# Reshaping a nanobody against toxin RelE4

RelE4, from Pseudomonadota, belongs to the RelE family of bacterial toxins. The site studied here was mostly helical, with a hydrophobic patch beside a row of acidic side chains.

Target sequence: MHSLVWKKQALADLLKIVQHIAQDNPDAAEALADDIEAKVGKLREFPEMYNPGRKRGTRELVAHENYIVVYRVTVKRVDVLRVKHAAQQWP

Starting nanobody: QLQLVESGGGLVQAGGSLRLSCTASGSTKRMGWFRQGPGKEREFVAYIQVSLGLAYYADSVKGRFTISRDNAKNTLYLQMNSLKSEDTAVYYCAARPDDGSRERVWGKGTRVTVSS

None of these binders was made or tested, and all structures and binding effects are predictions. Residues are numbered sequentially along each chain, not by an antibody scheme.

At the start, binder L52, L54 and Y56 covered the patch formed by target W6, L11, L14, V18 and A22. Binder K29, R30, Y47, Q49, R96 and R104 faced the acidic row of target D27, E30, D34 and E37. Every mutation was in the binder, and each mutant was built on and compared with the current lead, the best design up to that point.

## The hydrophobic patch and the acidic row

L54W/R104A replaced a leucine resting against target L11 and L14 and an arginine that formed salt bridges with target D27 and E30. The mutant was predicted to bind far worse. It could not be placed reliably on the target, so its contacts were unknown. Tryptophan may have crowded the patch, and alanine had no charge to offer the acids.

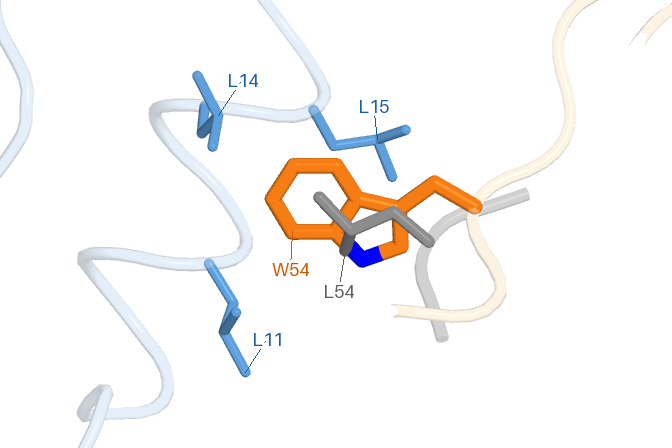
L54W is shown beside target L11, L14 and L15, with the old side chain gray, the new one orange and the target's residues blue. Only one of the repeated predictions is pictured each time, with dashes for its possible hydrogen bonds; the description keeps to bonds found in a majority of the models.

K29F/R30Y/L52V/R96H changed three basic residues that between them paired with target D27, E30 and D34, plus a leucine touching target W6, L11 and E37. For modelled binding, the combination was very harmful. No dependable binding geometry emerged, plausibly because so much complementary charge disappeared at once.

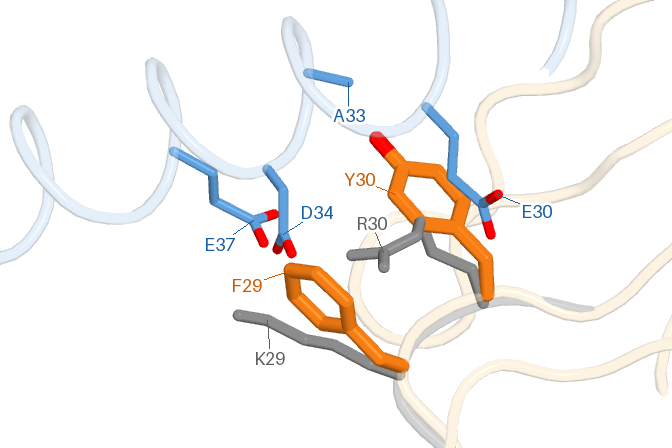
R30Y and K29F are laid onto the earlier design's pose near target E30, A33, D34 and E37.

R30K/Y47R/Y56N/R96N altered three neighbors of target E30, along with binder Y56, which lay across target V18, Q19 and A22. The calculation estimated that binding was greatly diminished. The mutant's position was uncertain, but small, polar asparagines probably made poor substitutes for an aromatic ring and a charged arginine.

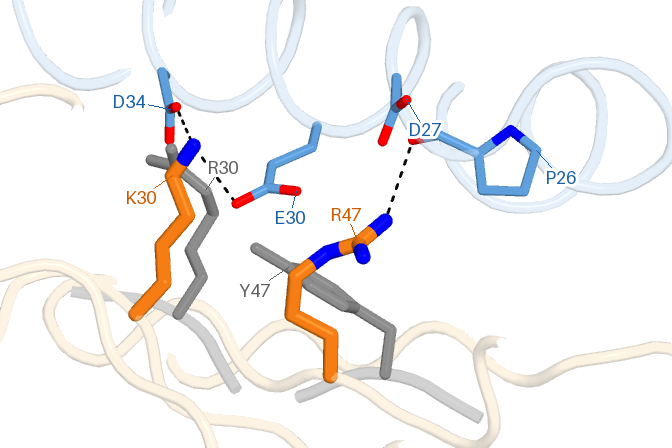
R30K and Y47R appear with target P26, D27, E30 and D34.

In Y47N/L54W/A55M/R104V, the old tyrosine had hydrogen-bonded to target E30, the leucine had met target L11 and L14, the alanine had grazed target L15, and the arginine had paired with target D27 and E30. These mutations were expected to weaken binding severely, and they gave no convincing complex. As in the first mutant, a bulky residue 54 accompanied the loss of binder R104, so their effects could not be separated.

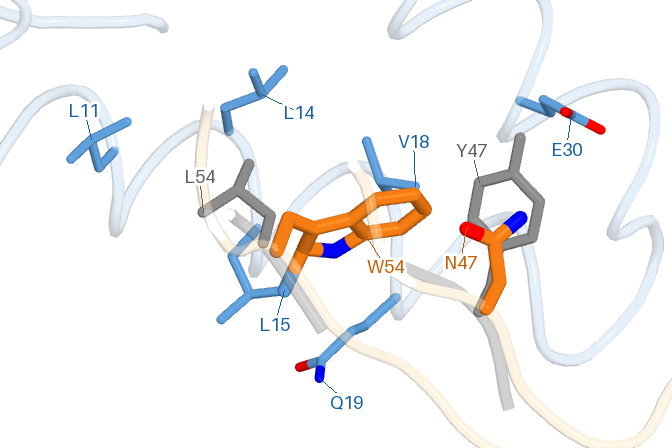
L54W and Y47N appear with target L11, L14, L15, V18, Q19 and E30.

## The loop facing target D34

T28V/K29R changed a threonine with no lasting target contact and a lysine that lay against target D34 in a salt bridge. Against the current lead, its predicted binding was judged better, and both mutations were carried forward. Binder R29 kept the bridge, while V28 made no steady contact. Arginine's broad guanidinium group may suit the carboxylate, but the contacts did not explain the gain.

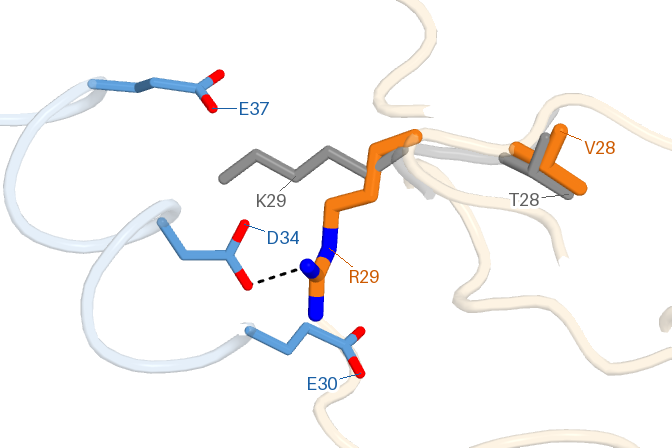
K29R and T28V are drawn with target E30, D34 and E37.

R29K/R30Y/Q49F/Y56Q replaced two arginines bridging to target D34, the second also to E37, a glutamine hydrogen-bonded to target E37, and the tyrosine over target V18, Q19 and A22. Predicted affinity was sharply reduced, and the binder's placement was unresolved. Putting aromatic rings against the acids while removing one from the hydrophobic patch may have mismatched both surfaces.

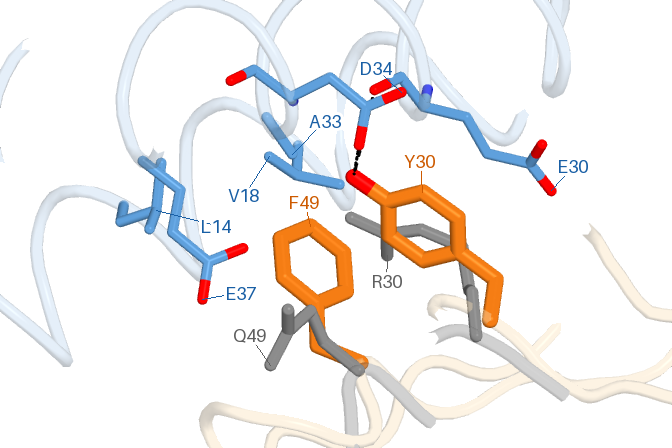
R30Y and Q49F are drawn with target L14, V18, E30, A33, D34 and E37.

R29L/R104H exchanged one arginine paired with target D34 and another paired with target D27 and E30. This mutant was modelled as binding worse. Binder L29 had no stable partner, and H104 only brushed target E30. Binder R96 picked up a bridge to target D34, apparently too little to replace the lost pairings.

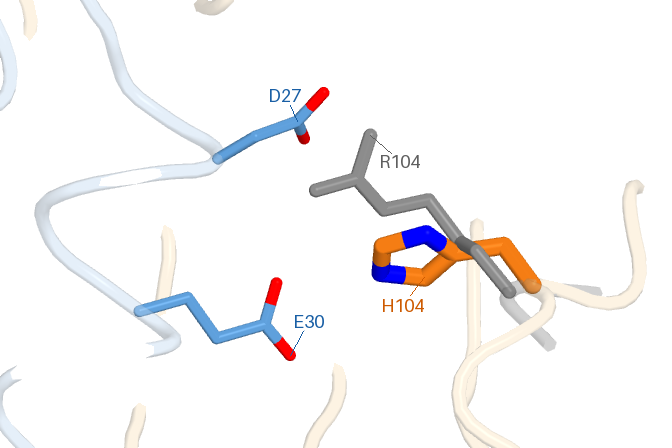
R104H is shown beside target D27 and E30.

R30K/L52N/A55W/R96K altered two arginines that together spanned the acidic row, the leucine against target W6, L11 and E37, and the alanine near target L15. The set proved very harmful to computed binding and left no trustworthy structure to inspect. Since the lysines preserved charge, side-chain shape or lost hydrophobic packing was a likelier cause.

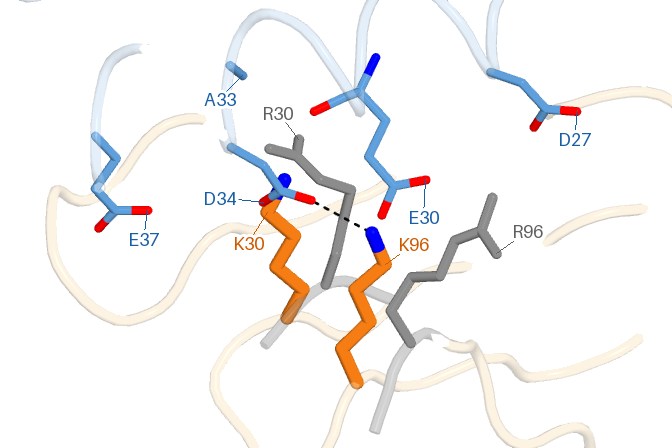
R30K and R96K appear with target D27, E30, A33, D34 and E37.

## Around target A33 and E37, and the neighboring patch

R30W/L54Y replaced an arginine that lay against target E30 and bridged to D34 and E37, together with the leucine on target L11 and L14. The model estimated that binding was boosted, and this mutant became the current lead. Binder W30 spread over target E30, A33 and D34, hydrogen-bonding to the last. Binder Y54 touched target L14 and hydrogen-bonded to target E37. Broader packing and new hydrogen bonds seemingly outweighed the lost salt bridges, though neither mutation was tried alone.

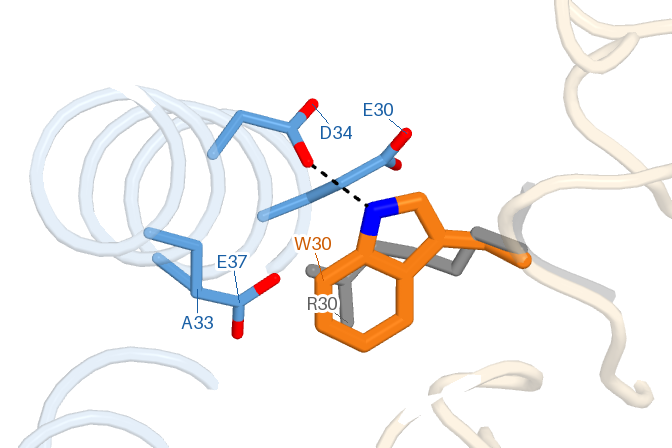
R30W is shown with target E30, A33, D34 and E37.

W30H/Q49L changed that tryptophan over target E30, A33 and D34, and the glutamine bonded to target E37. The pair was expected to weaken binding greatly. Binder H30 hydrogen-bonded only to target E30, and binder L49 settled against target A33. Binder S51 gained a bond to target E37, while binder Y54 lost its own and met target L11 and L15. Thinner coverage of the acids may have contributed, although these shifts hardly explained so large a drop.

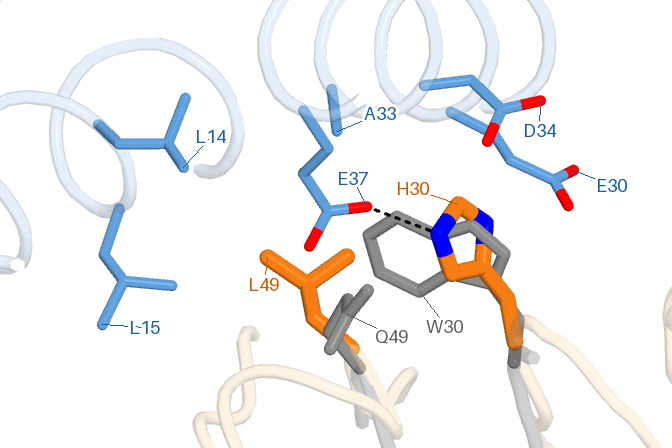
W30H and Q49L appear with target L14, L15, E30, A33, D34 and E37.

R29N/W30P/L52I/Y56I replaced both binder residues bonded to target D34, the leucine on target W6, L11 and E37, and the tyrosine now spanning target L15, V18, Q19 and A22. Compared with the current lead, its computed binding was judged far worse. Binder N29 lost steady contact, and P30 reached only target E30. The isoleucines at 52 and 56 gave up target L11 and A22, respectively. Both halves of the interface thus shrank, and proline may also have distorted the loop.

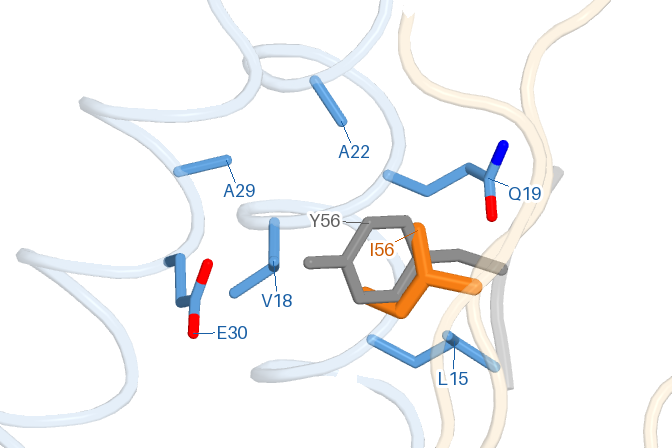
Y56I is drawn with target L15, V18, Q19 and A22.

Q49H/Y54L changed two residues hydrogen-bonded to target E37, the tyrosine also touching target L14. Modelled affinity was reduced. Binder H49 kept the hydrogen bond but lost its packing against target E37, while binder L54 returned to target L11 and L14. A looser fit around that glutamate was one possible cause, but binder R29 and S51 both gained interactions with it, leaving the explanation uncertain.

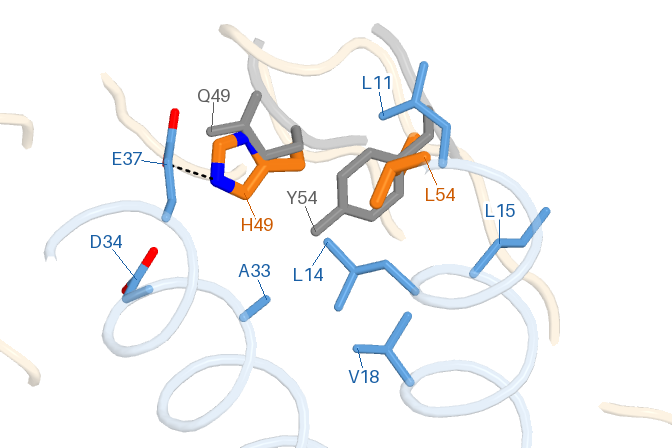
Y54L and Q49H are drawn with target L11, L14, A33 and E37.

Y47L/L52I/Y56V/R104S altered a tyrosine bonded to target E30, two residues covering the hydrophobic patch, and the arginine paired with target D27 and E30. The mutant was predicted to bind worse. Binder L47 still touched target E30 but could not hydrogen-bond, and binder S104 had no steady partner. Binder I52 missed target L11, and binder V56 missed target L15 and A22, suggesting that these beta-branched side chains lacked the shape or reach to cover the patch.

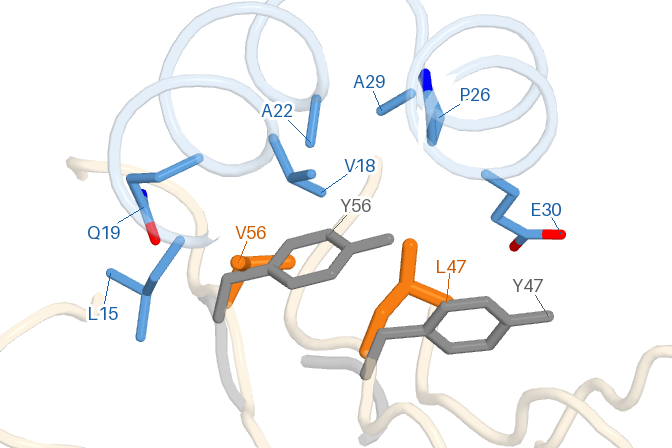
Y56V and Y47L appear with target L15, V18, Q19, A22 and E30.

W30H/Q49L/Y54L/G100Y changed the tryptophan over target E30, A33 and D34, two hydrogen-bond partners of target E37, and a glycine without steady contact. For predicted binding, the combination was beneficial, and it became the current lead. Binder H30 hydrogen-bonded to target E30, D34 and E37, and binder S51 also bonded to that last residue. Binder L49 met target A33, binder L54 covered target L11 and L14, and binder Y100 lay against target D34.

W30H/Q49L alone had fared far worse on the same lead, so the difference lay in adding Y54L/G100Y. The smaller leucine may have let histidine settle among the acids, the new tyrosine may have supported it, or both. A mutation's predicted value depended on its companions.

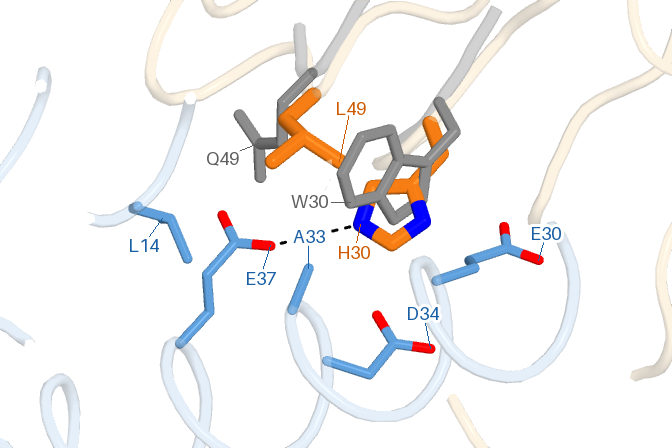
W30H and Q49L are shown with target L14, E30, A33, D34 and E37.

## Along the acidic row from target E37 to D27

H30Y/L49N/S51A/Y100G replaced the histidine bonded to three acids and the residues touching target A33, E37 and D34, respectively. The calculation estimated that binding was diminished. Binder Y30 lay against target E30 and D34 and hydrogen-bonded to their backbone. Binder N49 and A51 made only glancing contacts, and G100 made no steady one. Losing hydrogen bonds to the acidic side chains probably mattered, as may the lost packing.

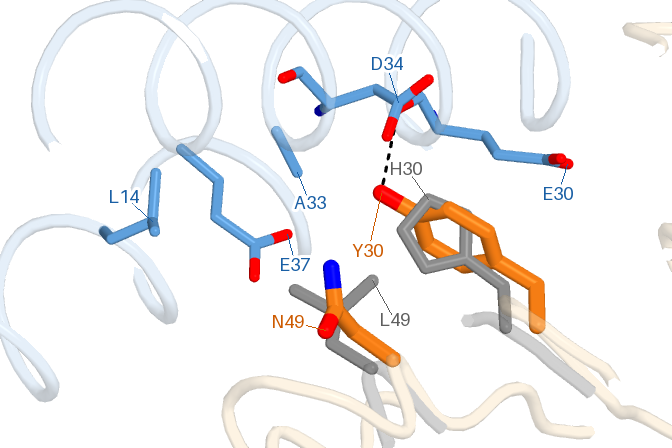
H30Y and L49N appear with target L14, E30, A33, D34 and E37.

H30Y/L49Q/S51A/Y100G changed the same partners of target E30, A33, D34 and E37, this time with glutamine at 49. It was expected to weaken binding. Binder Q49 reached target E37 with a hydrogen bond, and binder Y30 bonded to target D34 and the backbone of E30. However, binder A51 and G100 contributed little, and Y47 lost its hold on target E30. The glutamine's bond was apparently insufficient compensation.

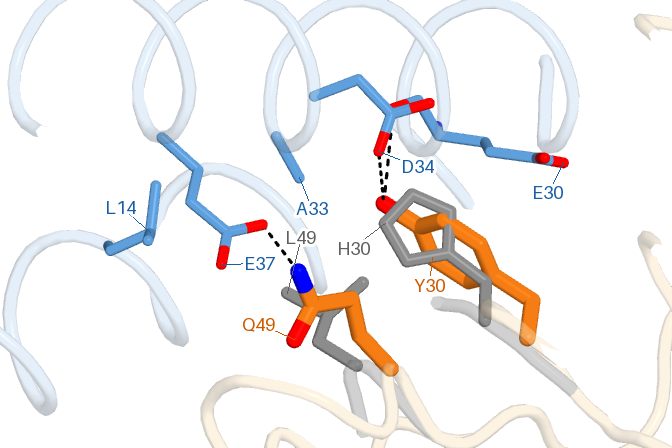
H30Y and L49Q appear with target L14, E30, A33, D34 and E37.

R96H/R104Y replaced two arginines that formed salt bridges with target E30, the second also with target D27. Against the current lead, its predicted binding was judged worse. Binder H96 still touched and hydrogen-bonded to target E30, but binder Y104 merely skimmed the two acids, and binder H30 lost its bond to target E37. Largely neutral rings seemed poor replacements for positive charge here.

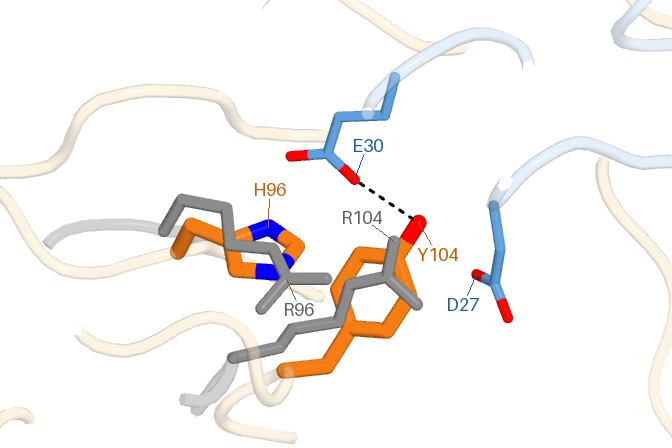
R104Y and R96H are shown beside target D27 and E30.

## The whole interface

The best design overall came from the W30H/Q49L/Y54L/G100Y mutant. It differed from the starting nanobody by T28V/K29R/R30H/Q49L/G100Y and was predicted to bind far better, with a confidently modelled interface.

Final sequence: QLQLVESGGGLVQAGGSLRLSCTASGSVRHMGWFRQGPGKEREFVAYILVSLGLAYYADSVKGRFTISRDNAKNTLYLQMNSLKSEDTAVYYCAARPDDYSRERVWGKGTRVTVSS

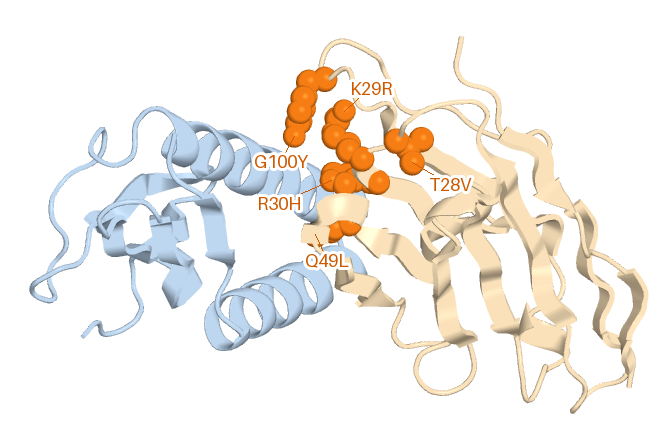
The final complex shows the target in pale blue and the binder in pale orange, with side chains that differ from the start as orange spheres.

Along the acidic row, the predictions favored arginines at binder positions 29, 96 and 104, pairing with target D34, E30 and D27. They also favored hydrogen-bond donors at binder H30, Y47 and S51, with L49 and Y100 packing against the same helix. Position 30 did not need arginine: tryptophan served alongside binder Q49 and Y54, and histidine alongside L49, L54 and Y100.

Over the hydrophobic patch, the predictions favored leucines at binder 52 and 54 and tyrosine at 56. Binder F44 covered target A22 and P26, while binder Y57 and D59 made backbone hydrogen bonds in the region of target Q19 and Q23, though these three positions were never varied.

The predictions disfavored combinations that removed the arginines at binder 29, 96 or 104, put smaller residues at 47 or 56, replaced L52, or placed tryptophan at 54. Because every mutant carried several mutations, these preferences apply most securely to the combinations in which they appeared.